Student: A tyrosine on an exposed strand stands out at this site on prefoldin subunit beta from Pyrobaculum neutrophilum. The binder is a nanobody, and numbering runs sequentially along each chain.

The target is: MAQIPPSLQDLVNRFNQAQAQLQSVLLRKQQYEAELKEVEKALAEIEKLPQDAKIYKSVGNFLIPQTKDAALQELKERKELLELHAKTLTRQESMLREQIDKLRDEINKELGKLRGGAQEAAKGGS

The starting nanobody is: EVQLVESGGGVVQPGGSLRLSCAASGFTLSNYRMYWYRQAAGIERELIASINRDGGTSYVDSVKGRFTISRDNSENTMYLQMNSLRAEDTGLYYCAKLPEPGGIILAGPGAGGYWGQGTLVTVSS

Predicted starting complex, target first:
């Protein structure tokens, strides 16, 4: 411990943990946004179909007939769910970025105390 | 690159049988639900059968009991065994790998699906 103080080591560990969490949140957010784009494309394609179009839903091993209106409603509900998940992840991203910034500032302050303490001692003693 | 190639179509008498093949490349067929569609002249393509990842199958009523979908994972190939063929079974037969957002099967052009070129089945009357 000649050596990094334990308090600084704890700050660095928490900073690294927050960065790993941010990367996980960003990956999941990208996945939801990609699925959202697919659902939006699907809605546009189904809107073009005749009202009496033959549409099927796959449920496990079964093909279930669907009306155009029912398919649109199910996809609109899925879109709303995906939007909610993406919004939640955007909020988590913002919180993690703020936490990372605060930890970075505290790490820099602790490093400054180690060097500034030597500088302040030189000013005062001399 | 994803590709699907159908084969096995031909001319057959009513009551006869044909076996269609769908050779897949660019992906592992058993990782996806796969479909057979058919298209008669002047009619939109219609779904007839599917096989899911675990091998479970489903059929529309017009072919149930007469057609059997199967696959050979070692050959990366899907099959459609068609028995008791009727004149109304005449058409182009396609295999497909299709998007299913929310379980809704998207078979339109530009919807992101992959299709073969089709194989022609003619049931002479």
């Amino acid at each position: 411990m000649a050596q990094i103080p334990p308090s600084l080591q704890d700050l660095v560990n928490r900073f690294n943990q927050a960065q790993a969490q941010l990367q996980s949140v960003l990956l999941r957010k990208q996945q939801y946004e990609a699925e959202l784009k697919e659902v939006e494309k699907a809605l546009a394609e189904i809107e073009k179909l005749p009202q009496d179009a033959k549409i099927y839903k796959s449920v496990g091993n079964f093909l279930i007939p669907q009306t155009k209106d029912a398919a649109l409603q199910e996809l609109k509900e899925r879109k709303e769910l995906l939007e909610l998940h993406a919004k939640t992840l955007t909020r988590q991203e913002s919180m993690l970025r703020e936490q990372i910034d605060k930890l970075r500032d505290e790490i820099n302050k602790e490093l400054g105390k180690l060097r500034g303490g030597a500088q302040e001692a030189a000013k005062g003693g001399s | 690159e994803v590709q699907l190639v159908e084969s096995g179509g031909g001319v057959v008498q009513p009551g006869g049988s044909l076996r269609l093949s769908c050779a897949a490349s660019g992906f592992t067929l058993s990782n996806y639900r796969m479909y057979w569609y058919r298209q008669a002249a002047g009619i939109e393509r219609e779904l007839i059968a599917s096989i899911n990842r675990d091998g479970g199958t489903s059929y529309v009523d017009s072919v149930k009991g007469r057609f059997t979908i199967s696959r050979d994972n070692s050959e990366n190939t899907m099959y459609l065994q068609m028995n008791s063929l009727r004149a109304e079974d005449t058409g182009l037969y396609y295999c497909a790998k299709l998007p299913e957002p929310g379980g809704i099967i998207l078979a339109g052009p530009g919807a992101g699906g992959y299709w073969g070129q089709g194989t022609l089945v003619t049931v002479s009357s």

How do they meet?

Tutor: Binder I105, in CDR3, lies against that tyrosine, target Y56, and their backbones hydrogen-bond. CDR3 also reaches the neighbouring helices, while CDR2 sits by target N61 and L63. Structures and outcomes here are computed, not measured, with each effect drawn from comparing predicted interfaces. Every trial is judged against the parent, the best design so far.

Student: So if I introduce P109E, does predicted binding go down?

Tutor: Yes, it drops. P109 in CDR3 only grazes target E45, and the variant has no reliable pose. Charge repulsion or the loss of proline's stiffness could be responsible.

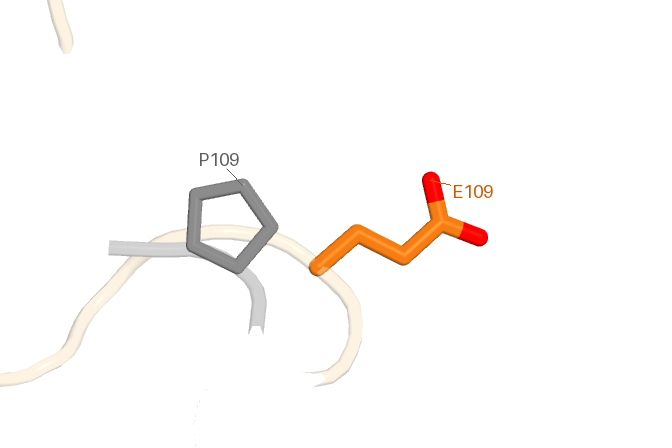
P109E is shown without target neighbours; close-ups have the old side chain gray, the new one orange and any target residues blue. Only one of the repeated predictions is pictured each time, with dashes for its possible hydrogen bonds; only those that persist from model to model count as bonds in the text.

Student: Give a verdict on S58K: tighter, looser, or the same?

Tutor: Looser, as modelled. Binder S58 in CDR2 hydrogen-bonds to the backbone of target N61 and L63 and rests against F62 and L63. With lysine, placement becomes uncertain, perhaps because a charge suits this greasy patch poorly.

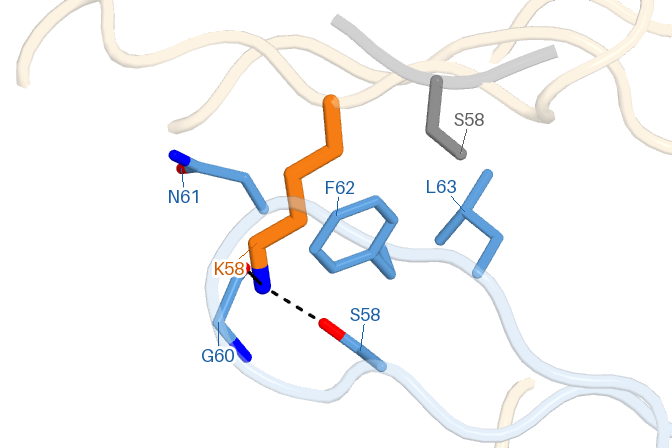
Binder S58K is shown with target N61, F62 and L63.

Student: Predict the consequence of P101L for target engagement.

Tutor: Probably weaker engagement. P101 in CDR3 sits against V39 and A42 on a target helix. Leucine gives no dependable pose and may reach too far for that space.

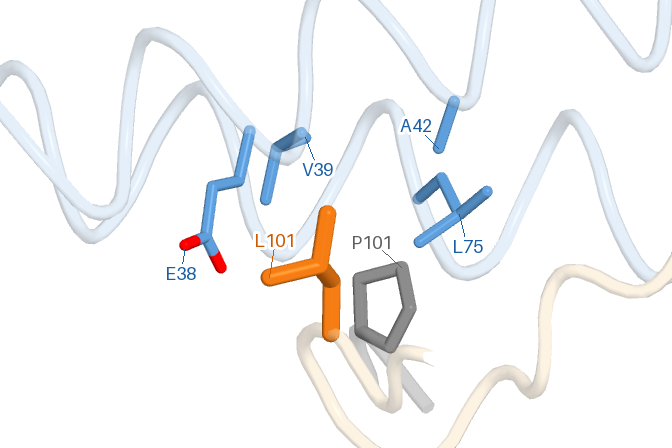
P101L is shown with target E38, V39, A42 and L75.

Student: Does S58Y weaken binding?

Tutor: No, it is predicted to strengthen it, so S58Y joins the parent. Tyrosine keeps the contacts with target F62 and L63, including the L63 backbone hydrogen bond, but loses the bond to N61. Binder R33, Y35 and I105 now also meet target L63, while I105 leaves target S58. Better burial of that leucine may contribute.

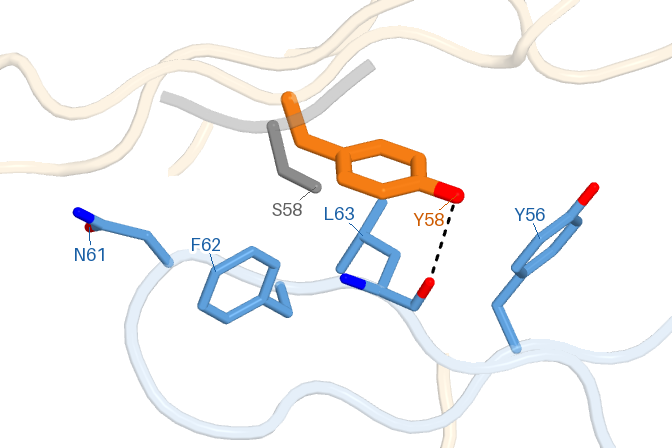
S58Y is shown with target Y56, N61, F62 and L63.

Student: Evaluate Y58N: better binder, worse binder, or equivalent?

Tutor: About equivalent in the prediction, so tyrosine stays. Asparagine gives up the contacts with target F62 and L63 for a hydrogen bond to the N61 backbone. A ring therefore seems optional, and the contacts don't explain why asparagine matches tyrosine when serine falls short.

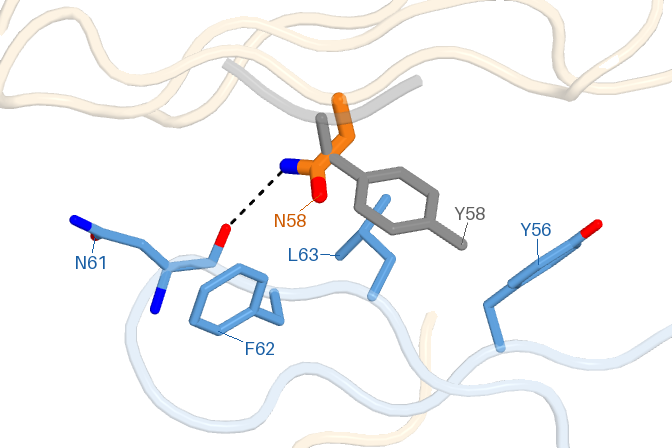
Y58N is shown with target Y56, N61, F62 and L63.

Student: Say whether Y35A+T57S hurts or helps.

Tutor: It hurts predicted binding badly. Y35 in CDR1 leans on target L63, while T57 in CDR2 only brushes target N61, and the variant cannot be placed with confidence. Losing the ring is the likelier cause, but neither change is tested alone.

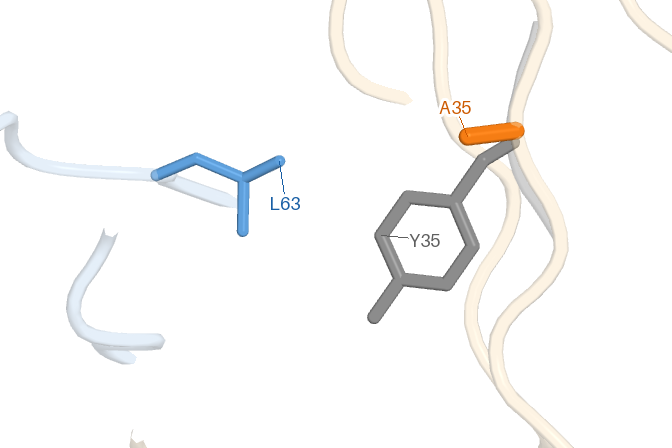
Y35A is shown with target L63.

Student: If I introduce I105Q, does binding go down?

Tutor: Yes, predicted binding drops sharply. Besides its backbone bond, binder I105 lays its side chain against target Y56 and L63. Glutamine yields no reliable pose, plausibly because a polar amide covers those hydrophobic surfaces poorly.

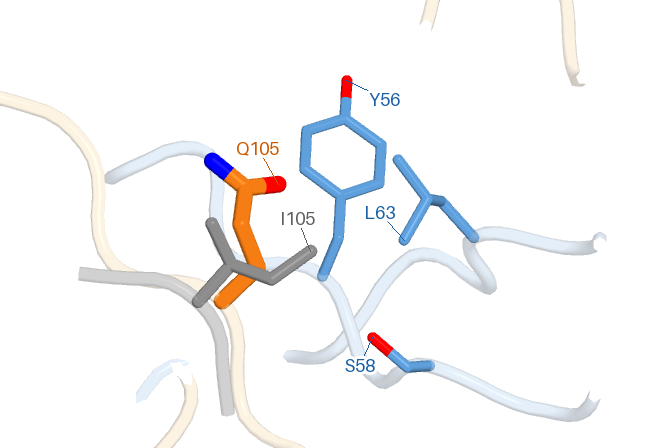
I105Q is shown with target Y56, S58 and L63.

Student: Your verdict on E100D: tighter, looser, or the same?

Tutor: Much looser, by prediction. E100 in CDR3 hydrogen-bonds to target S58, and with aspartate the arrangement is uncertain. The charge is unchanged but the side chain is one carbon shorter, which suggests that reach matters.

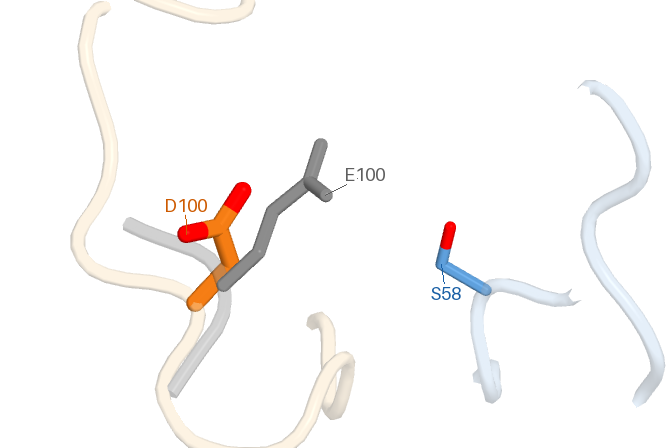
E100D is shown with target S58.

Student: What do you predict for engagement with I105G?

Tutor: Probably far weaker engagement, with no trustworthy pose. Glycine could in principle keep the backbone bond to target Y56, but it has no side chain to cover Y56 and L63, and it may slacken the loop.

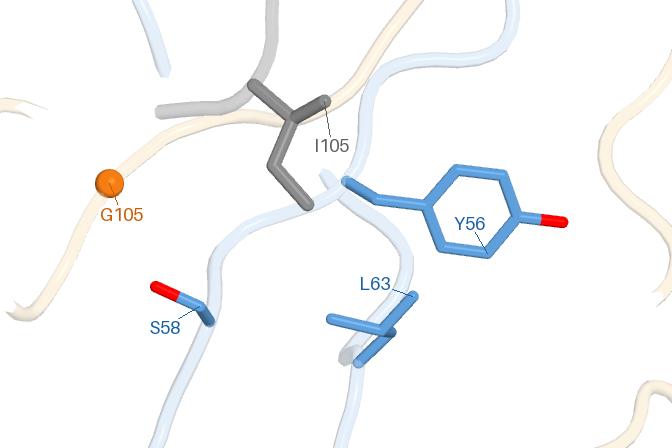
I105G is shown with target Y56, S58 and L63.

Student: Does G102D weaken binding?

Tutor: Yes, greatly, in the prediction. G102 in CDR3 just skims target L75, and aspartate leaves the pose unresolved. Target E35 and E74 lie in this area, so another acid may be repelled.

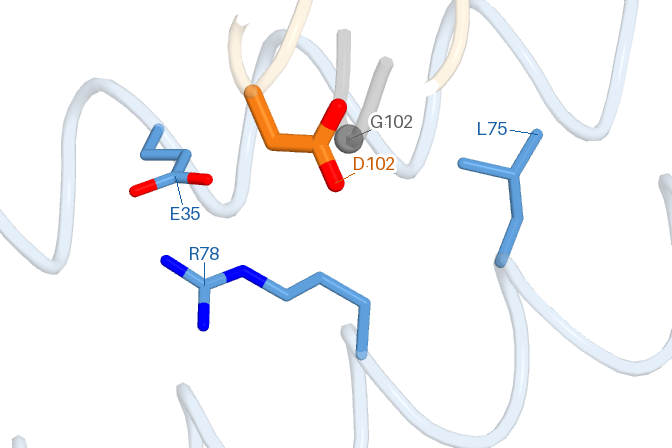
G102D is shown with target E35, L75 and R78.

Student: Is P101K a better binder, a worse one, or equivalent?

Tutor: A far worse binder, as computed. In this parent the proline contacts target E38 and A42. Lysine might seem a partner for E38, yet no convincing pose emerges. As with leucine, length may be the trouble.

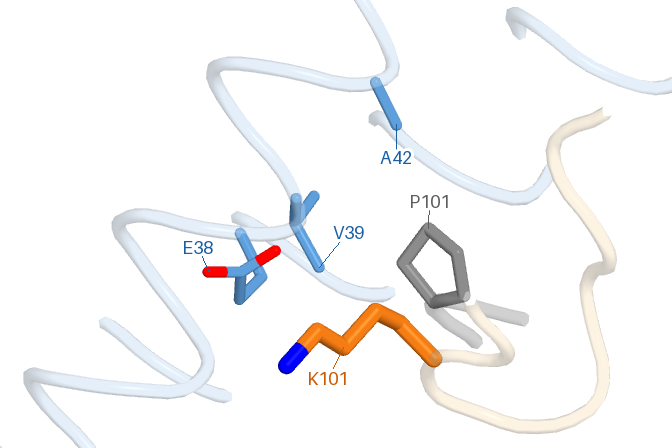
P101K is shown with target E38, V39 and A42.

Student: Does I104N hurt or help?

Tutor: It hurts modelled binding severely. I104 in CDR3 nestles between target K57 on the strand and A71 and L75 on a helix. Asparagine gives no settled placement, probably being too polar for that largely hydrocarbon setting.

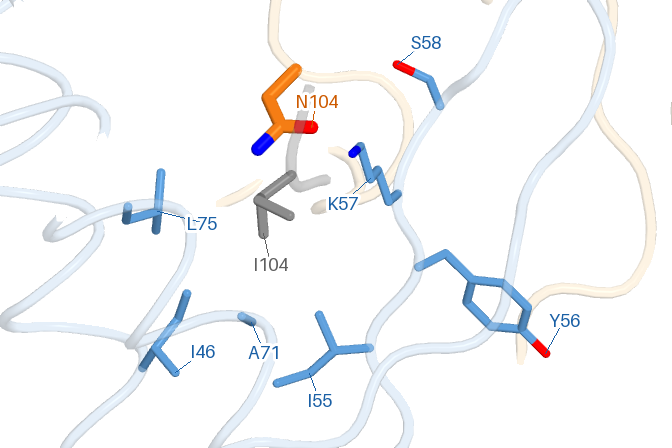
I104N is shown with target residues including K57, A71 and L75.

Student: So with D54G, does binding go down?

Tutor: No, predicted binding holds about steady, and the parent is kept. D54 in CDR2 only grazes target N61, and glycine makes no lasting contact, so there seems little to lose.

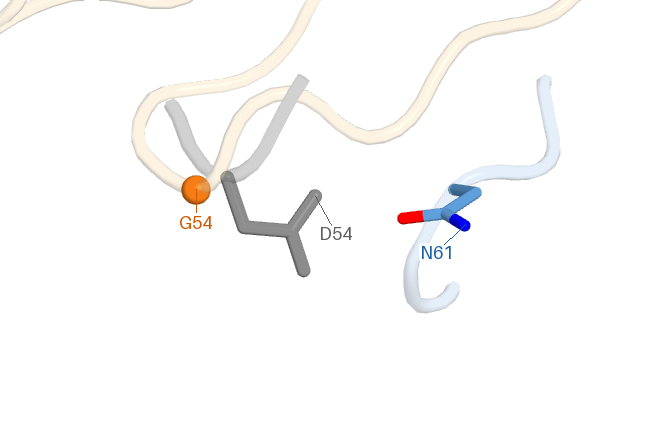
D54G is shown with target N61.

Student: Give a verdict on P101V: tighter, looser, or the same?

Tutor: Tighter, as predicted, and P101V is carried forward. Valine keeps the contacts with target E38 and A42 and adds V39, although binder Y35 loses touch with target L63. A short, branched side chain seems to fit this helix face where the longer leucine and lysine do not.

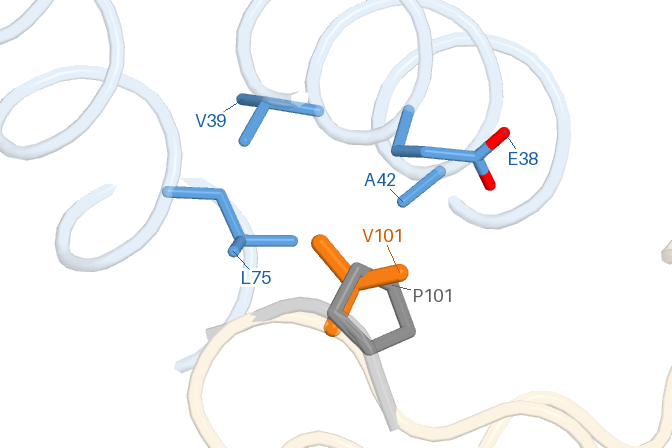
P101V is shown with target E38, V39, A42 and L75.

Student: Predict the consequence of G56H+G102R.

Tutor: Probably stronger engagement, and both enter the parent. Binder G56 in CDR2 has no steady contact, whereas histidine rests on target N61. Binder G102 only brushes target K57, E74 and R78, whereas arginine forms a salt bridge with E35 and lies along L75 and R78, despite R78's like charge. That salt bridge fits with aspartate's poor showing here, but the credit cannot be divided between the two changes.

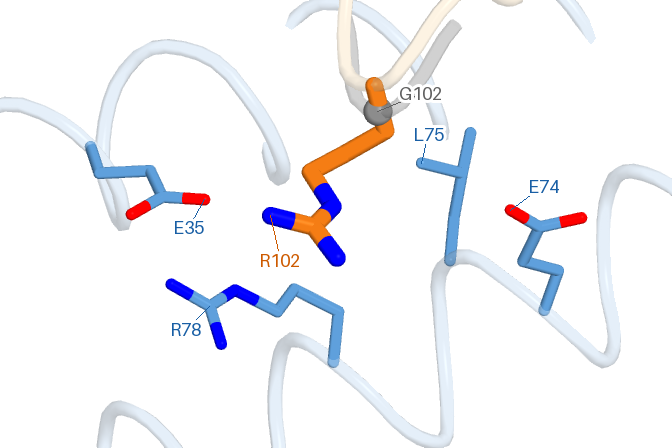
G102R is shown with target E35, E74, L75 and R78.

Student: Does L106T weaken binding?

Tutor: Yes, the predicted loss is large. L106 in CDR3 spans target A42 and I46, while threonine reaches only A42. Binder I104 gains a contact with target E74, which fails to compensate. Leucine's hydrophobic reach to I46 appears important.

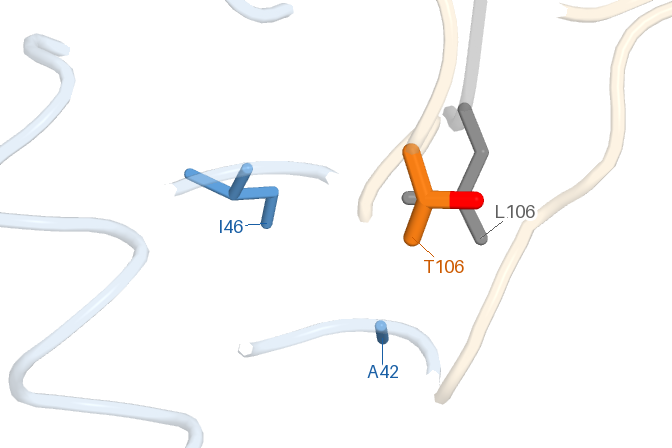
L106T is shown with target A42 and I46.

Student: Evaluate R33L+I105L: better, worse, or equivalent?

Tutor: A much worse binder, as modelled. R33 in CDR1 lies against target L63, while its replacement merely grazes target S58. Leucine at binder 105 keeps the backbone bond and packing with target Y56 but also loses L63. Binder E100 and G103 lose hydrogen bonds to target S58 too, so the disturbance seems to spread along CDR3. Either change, or both, could cause it.

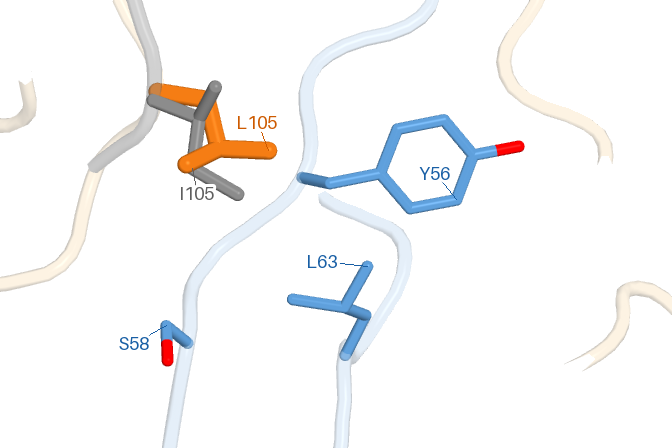
I105L is shown with target Y56, S58 and L63.

Student: Say whether G110Y hurts or helps.

Tutor: Neither, by prediction, so the parent stands. G110 in CDR3 skims target K41 and E45, and tyrosine finds no steady contact, so its bulk apparently goes unused.

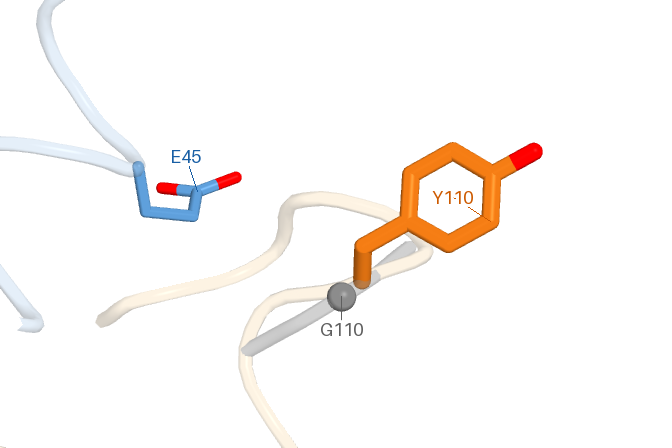
G110Y is shown with target E45.

Student: Which design comes out best overall?

Tutor: The one carrying G56H+S58Y+P101V+G102R. It is predicted to bind far better than the start, though confidence in its interface is only moderate.

Its sequence is: EVQLVESGGGVVQPGGSLRLSCAASGFTLSNYRMYWYRQAAGIERELIASINRDGHTYYVDSVKGRFTISRDNSENTMYLQMNSLRAEDTGLYYCAKLPEVRGIILAGPGAGGYWGQGTLVTVSS

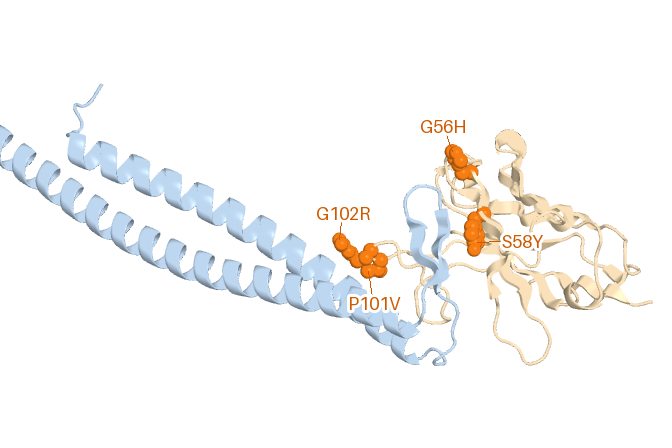
The final complex has the target in pale blue and the binder in pale orange, with side chains that differ from the start as orange spheres.

Student: What does this target want from a binder?

Tutor: The predictions favor a CDR3 that pairs its backbone with the target strand, through binder G103 and I105, and sets hydrophobic side chains around it. Binder I104 fits by target A71 and L75, binder I105 covers target Y56 and L63, and binder L106 reaches target I46. Binder 100 does better with glutamate's reach to target S58, and binder 101 with a compact valine against the helix.

Around that core, they favor tyrosine or asparagine at binder 58 and, as a pair, histidine at 56 by target N61 and arginine at 102 by target E35. Binder 54 and 110 seem indifferent to the changes tried.

They disfavor polar or smaller side chains at binder 104 to 106, long ones at 101, aspartate at 100 or 102, glutamate at 109 and lysine at 58. Binder R33 and Y35 are also safer kept, though that evidence comes only from paired changes.